# Side-chain replacements in a minibinder for glucose-6-phosphate isomerase

The target, glucose-6-phosphate isomerase from Bacillota (possibly one domain of it): MNEKIEAGFFTVFNRQENILENYDHYEERKLSDMHRYFAAEDIRQQMALANNEVIYRVYKKTAPLIAGELEQAVTVINPGQVNGEFFMTKGHYHINEKCSEVFFTLKGEGLLLLQKGQETKWLEMKPDVITYIPAGWGHRTINTSLSEPFVFIAFWPANAGHNYQKSLDEPFGRRVFFYNGSYIVSKVL

The starting design, a 66-residue minibinder: MSRLDAEVLKLEAELIKAAAKRLARKKKKNPGKEVTVNEKGVLKDEDGNVVAAVDVTMVHKPKKKR

Here is the predicted structure of the unmutated complex.
């Protein structure tokens, strides 16, 4: 039986280092970790062999995986691109499709892609913007800068779960590319 | 790569070119402002059925003021 958190605590966003102080779980995704997520898989492989850059880091404060508990994480997406496609998270759906999520953008600029079935939407993320991810929607975040990190904090139900395989089986229909100082959101139906 | 896939890529490239031209004109008319253009296209088979659709949105965001 998971033990419910019985006492309050705090975490601190360290604005200089872009980490969540008092985190207890760390993840990073390098180019080599992103098999089949970017449109140009062959270029991703070539880039990974040449210099296996970190695409994003996650600093997470965990909670018991029971109803009513919340988890939180700071995500830092580095600036960069794979054949014009901006650096991005893998994207996922919640295993528990009744769970929503909230993001608060701390630094930089980016987009949140949302998808449920054939329905797609995207929302701009910039400092002080709070974005709501409805239950049942897959989501992916993208750093739309080639020069600055994109940083946000997320809060979600601890019993939500992350279904990354569904994002591979049902790929996000929209992709975001750099084009001459602008960004493109494209969809092929 | 199938013939259909090649045609979809060609259509997407054409839509990006069209969007870029419209965006350039819109940027000149709207200096310092965010501008957006959208281009859409479809491919049809010999019977007129839609077999693919492409949707491209291009967004220019000006540098944010302090």
């Amino acid at each position: 039986m998971n033990e419910k958190i019985e006492a309050g605590f705090f975490t601190v966003f360290n604005r200089q280092e872009n980490i969540l102080e008092n985190y207890d779980h760390y993840e990073e995704r390098k180019l080599s970790d992103m098999h089949r997520y970017f449109a140009a898989e062959d270029i991703r492989q070539q880039m990974a062999l040449a210099n296996n850059e970190v695409i994003y880091r996650v600093y997470k404060k965990t909670a018991p995986l029971i109803a009513g508990e919340l988890e939180q994480a700071v995500t830092v997406i580095n600036p960069g691109q794979v054949n014009g496609e901006f650096f991005m998270t893998k994207g996922h759906y919640h295993i528990n499709e009744k769970c929503s999520e909230v993001f608060f953008t701390l630094k930089g600029e980016g987009l949140l892609l949302l998808q449920k079935g054939q329905e797609t939407k995207w929302l701009e993320m910039k400092p002080d913007v709070i974005t709501y991810i409805p239950a049942g929607w897959g989501h992916r975040t993208i750093n739309t800068s080639l020069s600055e990190p994109f940083v946000f904090i997320a809060f979600w139900p601890a019993n939500a779960g992350h279904n990354y395989q569904k994002s591979l089986d049902e790929p996000f229909g929209r992709r975001v590319f750099f084009y001459n100082g602008s960004y493109i959101v494209s969809k092929v139906l | 790569m199938s013939r259909l896939d090649a045609e979809v890529l060609k259509l997407e490239a054409e839509l990006i070119k069209a969007a870029a031209k419209r965006l350039a004109r819109k940027k000149k008319k709207n200096p310092g402002k965010e501008v957006t253009v959208n281009e859409k296209g479809v491919l049809k088979d010999e019977d007129g059925n839609v077999v693919a659709a492409v949707d491209v949105t291009m967004v220019h965001k000006p540098k944010k003021k302090r």

The site lies near the target's C terminus. The binder's second strand pairs with it, making backbone hydrogen bonds from A53, D55, T57 and V59 to target L189, K187, V185 and Y183, respectively. Binder V8, I16 and A20 in the first helix, together with M58 in the strand, cover a hydrophobic surface formed by target Y179, I184 and V188. Binder D55 and K61 form salt bridges with target R174 and E124.

Every structure and outcome here is a computational prediction, untested by experiment. Each candidate is made from the working design, the best so far, and compared with it. Replacements are always in the binder, and residues numbered above 100 belong to the target.

## K to A at position 10

Replacing K with A at position 10 leaves computed binding about the same. Neither side chain at this helix position makes lasting contact with the target, so the lost charge has no evident role at the interface. The working design keeps K10.

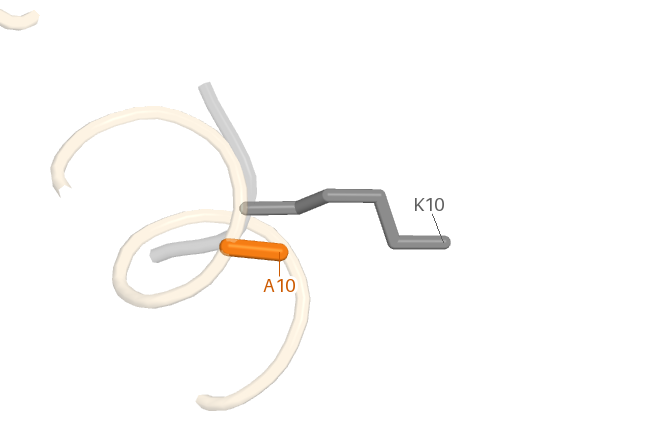
K to A at position 10, with no target residue near enough to draw; close-ups show old side chains in gray, new ones in orange and target residues in blue. Dashes in these pictures mark polar contacts in a single prediction; some don't hold up in repeat predictions, and the text doesn't count them.

## L to V at position 23

With L to V at position 23, the candidate is predicted to bind better. L23, in the first helix, grazes target S182, while the shorter valine has no persistent contact. Elsewhere, binder H60 gains a hydrogen bond to the backbone of target G181. Trimming the side chain may let this end of the strand settle against the target loop. This candidate becomes the working design.

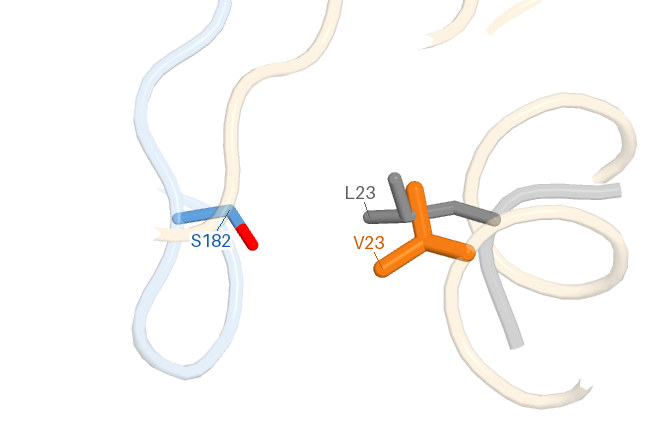
L to V at position 23, beside target S182.

## V to T at 54, T to V at 57, H to Q at 60

Together, V to T at position 54, T to V at position 57 and H to Q at position 60 are expected to reduce affinity sharply. The complex can no longer be modelled reliably. All three lie in the pairing strand, where V54 sits lightly against target K187 and V188, T57 rests on W122, and H60 hydrogen bonds to G181 and S182. The first two swaps preserve shape but alter polarity, and the third changes hydrogen-bond geometry. Any could be responsible, and none is kept.

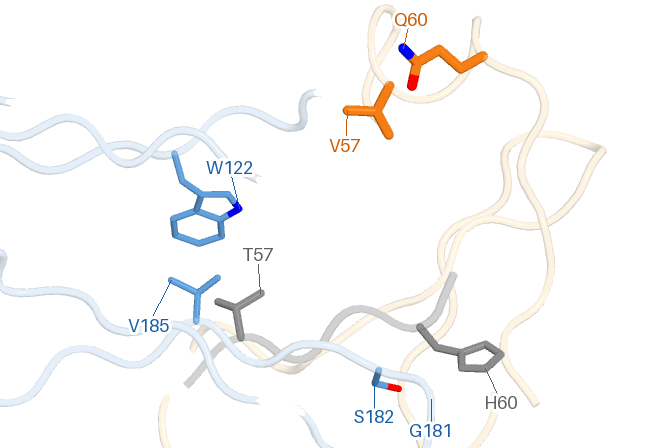
T to V at position 57 and H to Q at position 60, with target W122, G181, S182 and V185.

## R to N at 3, V to I at 54

Computed binding holds roughly steady with R to N at position 3 and V to I at position 54. Position 3 stays clear of the target. Isoleucine retains the branched, hydrophobic character that suits a strand and makes fuller contact with target V188, but that brings no clear benefit. The working design is unchanged.

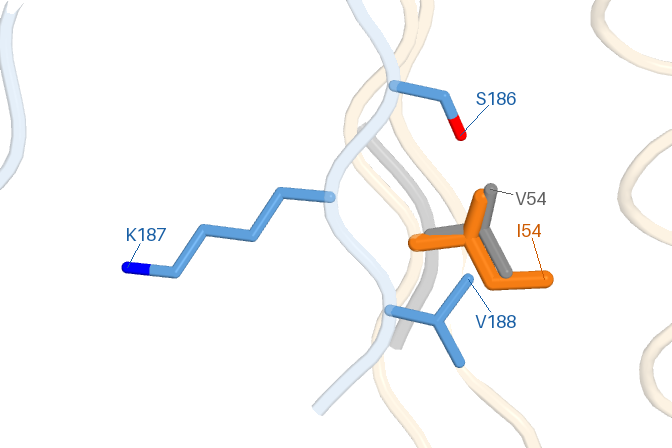
V to I at position 54, near target S186, K187 and V188.

## A to I at 53, V to A at 56

The candidate with A to I at position 53 and V to A at position 56 is predicted to bind much worse. Its placement on the target becomes uncertain. In the working design, A53 lies against target L189 and V56 skims I184, V185 and S186. Isoleucine might crowd the end of the pairing, or alanine might weaken the strand's support. The effects cannot be separated, and both replacements are dropped.

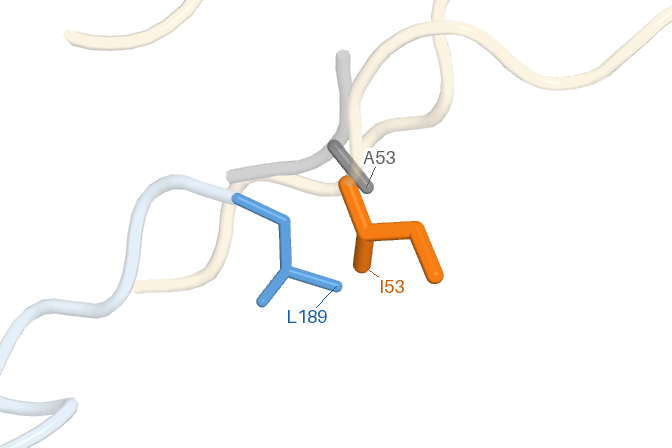
A to I at position 53, next to target L189.

## V to Y at 8, A to Q at 52, V to A at 54

Combining V to Y at position 8, A to Q at position 52 and V to A at position 54 sends computed binding far down. No dependable binding arrangement emerges. Binder V8 and V54 both meet target V188, while A52 only brushes L189. Enlarging one valine and shrinking the other could spoil the fit around V188, though no single replacement can be blamed. The candidate is set aside.

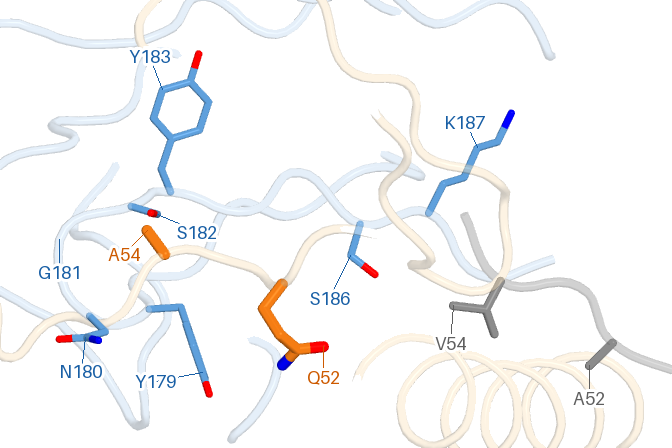
V to A at position 54 and A to Q at position 52, with target residues including Y179, Y183, S186 and K187.

## L to T at 4, M to Y at 58

L to T at position 4, paired with M to Y at position 58, is expected to reduce affinity. Position 4 has no regular target contact either way. Tyrosine meets the same target residues as methionine, Y179, S182 and I184, but binder H60 loses its bond to G181. The rigid ring may fit less easily than flexible methionine, although an effect of threonine on the helix remains possible. L4 and M58 stay.

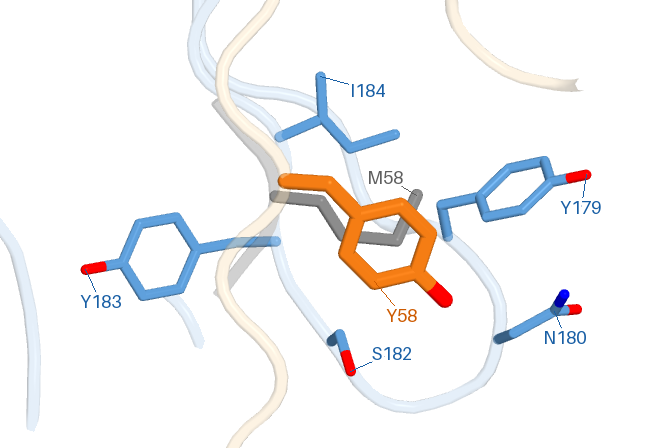
M to Y at position 58, among target Y179, S182 and I184.

## V to E at 51, A to R at 53, M to K at 58

Computed binding falls steeply with V to E at position 51, A to R at position 53 and M to K at position 58. The prediction yields no trustworthy complex. Each replacement puts a charge on a nonpolar strand position: V51 and A53 lie by target L189, and M58 covers Y179 and I184. Burying lysine on that hydrophobic patch is a plausible cost, but it is not tested alone. None is carried forward.

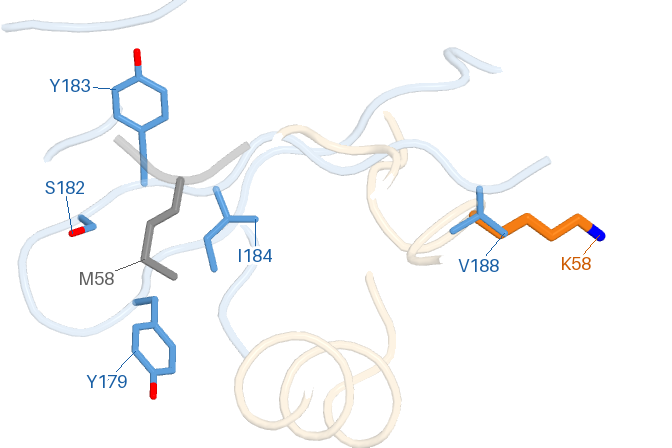
M to K at position 58, with target Y179, S182, Y183 and I184.

## A to Q at 52, D to W at 55

With A to Q at position 52 and D to W at position 55, the binder is predicted to bind worse. Glutamine makes only glancing contact with target V188 and L189. Tryptophan preserves the backbone bond to K187 and leans against K187 and L189, but the salt bridge to R174 is gone. The added surface probably fails to repay the lost charge pair, though glutamine may contribute. The working design retains A52 and D55.

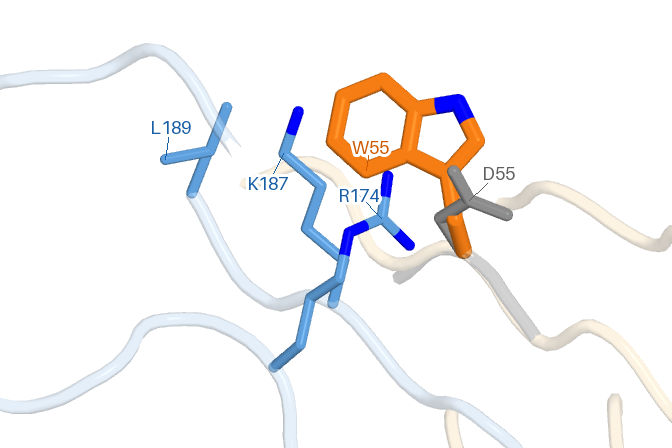
D to W at position 55, with target R174, K187 and L189.

## R to E at 3, A to S at 53

R to E at position 3 and A to S at position 53 are expected to have little effect on affinity. The charge reversal is away from the interface. Serine gives up alanine's packing against target L189 but keeps the backbone hydrogen bond, suggesting that this small nonpolar contact is dispensable. The candidate is not adopted.

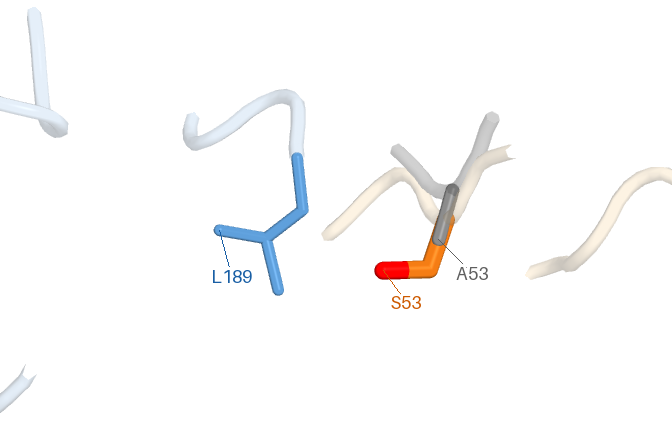
A to S at position 53, beside target L189.

## E to R at 34, K to R at 61

Computed binding goes up with E to R at position 34 and K to R at position 61. Both are loop positions. E34 places a negative charge near target E124, whereas R34 forms a salt bridge with it. K61 was the partner of E124; R61 instead pairs with E109 and hydrogen bonds to T144, including its backbone, while staying against Y183. Arginine's broad charged group suits such multiple partners.

Binder H60 loses its bonds to target G181 and S182, so these appear not to be essential. Better charge matching is the likely source of the gain, with credit belonging to the pair. Both replacements enter the working design.

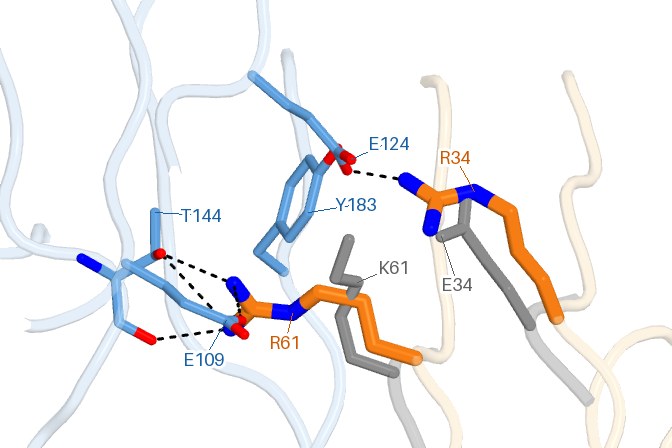
K to R at position 61 and E to R at position 34, with target E109, E124, T144 and Y183.

## A to S at 53, V to L at 56

A to S at position 53 with V to L at position 56 is predicted to bind far worse. The binder has no well-defined position on the target. Serine at 53, beside target L189, was tolerated earlier, so suspicion falls on leucine, which replaces a valine lying lightly along I184 to S186. Neither is retained.

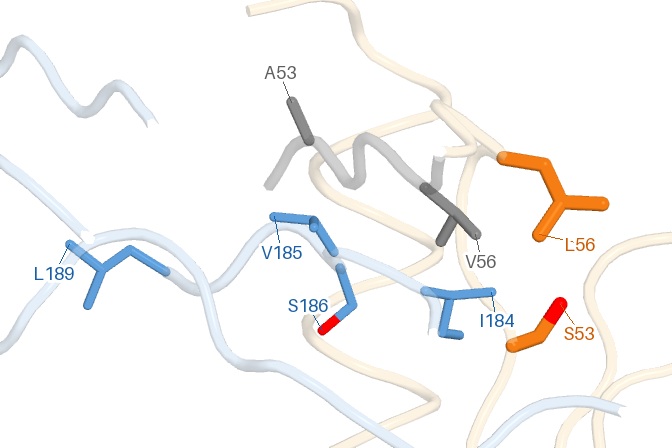
V to L at position 56 and A to S at position 53, along target I184, V185, S186 and L189.

## E to Q at 12, V to A at 54, K to M at 64

A large drop in computed binding follows E to Q at position 12, V to A at position 54 and K to M at position 64. The modelled complex is too uncertain to show new contacts. In the working design, helix residue E12 hydrogen bonds to target S186, V54 borders V188, and loop residue K64 just reaches E109. Alanine at 54 has now appeared in two heavy losses, which is suggestive, but removing either charge could also matter. The working design stands.

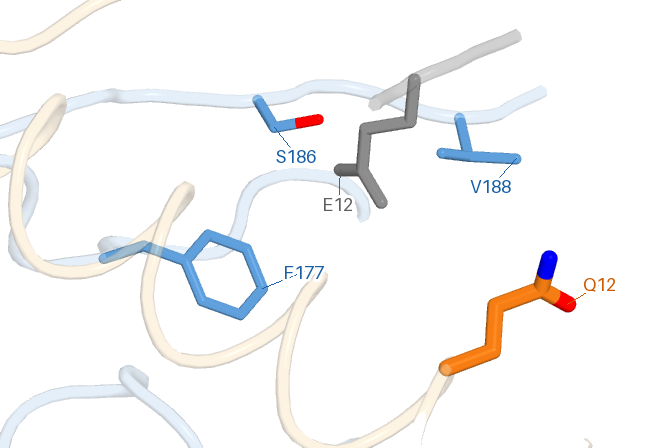
E to Q at position 12, near target F177, S186 and V188.

## V to L at position 56

On its own, V to L at position 56 is expected to reduce affinity greatly. Again no credible complex forms, so leucine suffices to account for the earlier loss alongside serine. The slight contacts of V56 with target I184 to S186 do not explain so large an effect. Valine favors strand structure more than leucine or alanine does, and its shape may support the pairing strand. V56 stays.

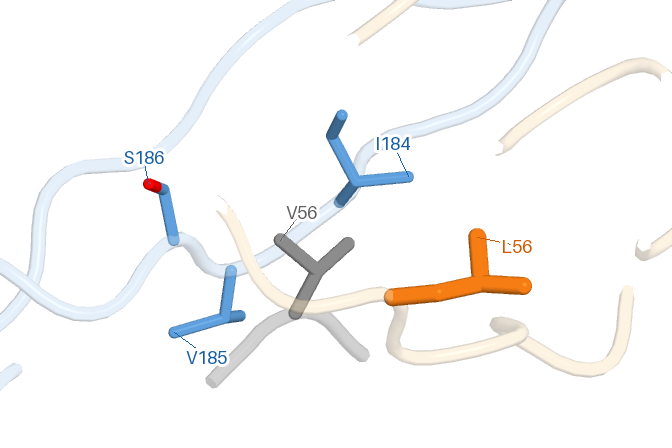
V to L at position 56, opposite target I184, V185 and S186.

## E to K at 12, R to M at 34, V to I at 59

The candidate carrying E to K at position 12, R to M at position 34 and V to I at position 59 is predicted to bind much worse. Its docking is unresolved. Lysine cannot accept a hydrogen bond from target S186 as glutamate can, methionine cannot form the salt bridge to E124, and isoleucine adds bulk against Y183. Their individual costs are unknown, and all are discarded.

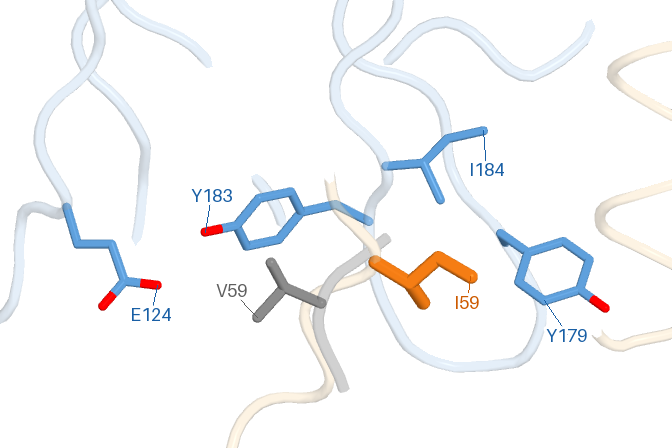
V to I at position 59, with target E124, Y179, Y183 and I184.

## E to R at position 7

Changing E to R at position 7 makes computed binding go down sharply. The prediction no longer settles on a reliable complex. E7 is a helix residue with no sustained target contact, so the interface contacts do not explain this result. The working design keeps E7.

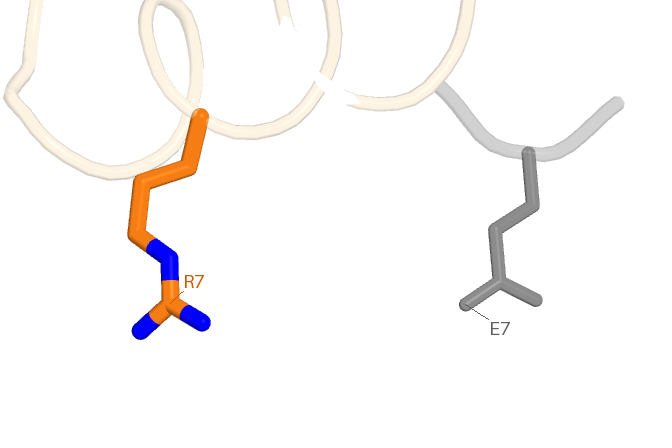
E to R at position 7, with no target residue near enough to draw.

## A to G at 52, A to S at 53, K to P at 64

A to G at position 52, A to S at position 53 and K to P at position 64 together are expected to enhance affinity. Glycine brings position 52 into faint contact with target L189. Serine again keeps the backbone bond to L189 without the packing, and proline, like lysine, only grazes E109. Binder E12 gains contact with target V188.

Since serine gave no clear gain earlier, flexibility at 52 or a stiffer tail at 64 may help, but neither is isolated. All three replacements join the working design.

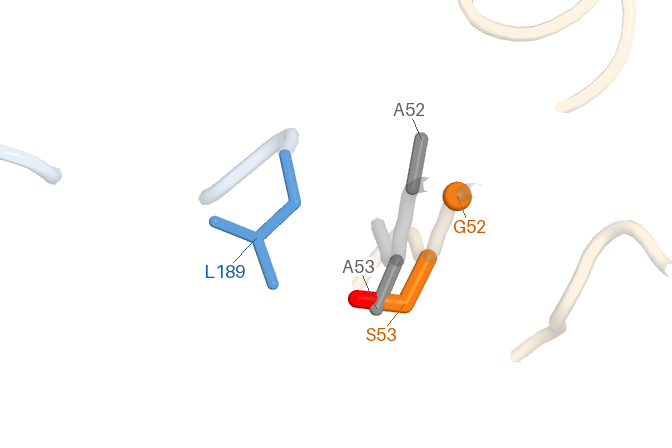
A to S at position 53 and A to G at position 52, beside target L189.

## The resulting design

The best design overall: MSRLDAEVLKLEAELIKAAAKRVARKKKKNPGKRVTVNEKGVLKDEDGNVVGSVDVTMVHRPKPKR

It carries V23, R34, G52, S53, R61 and P64. It is predicted to bind far better than the starting design, and its interface is modelled with confidence.

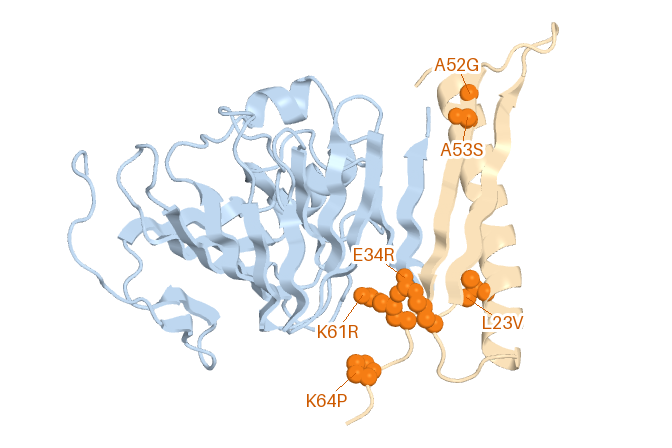
The whole final complex, with the target in pale blue, the binder in pale orange and side chains that differ from the start as orange spheres.

## What this target wants from a binder

The predictions favor a strand paired with target Y183 to L189 through the backbone of binder positions 53, 55, 57 and 59. The best design has a small residue at 53, valine or similar at 54, valine at 56, threonine against W122 at 57 and valine against Y183 at 59. Flexible, nonpolar M58 joins I16 and A20 over target Y179 and I184, while V8 and E12 meet V188 and E12 bonds to S186. At 23, valine is preferred to leucine.

Around that core, the predictions favor matched charges: aspartate at 55 for target R174, arginine at 34 for E124, and arginine at 61 for E109 and T144.

The clearest things to avoid are leucine at 56 and arginine at 7, each of which greatly lowers computed binding alone. Evidence from combined replacements also cautions against bulk at 53, alanine or threonine at 54, tyrosine or lysine at 58, and giving up E12 or D55.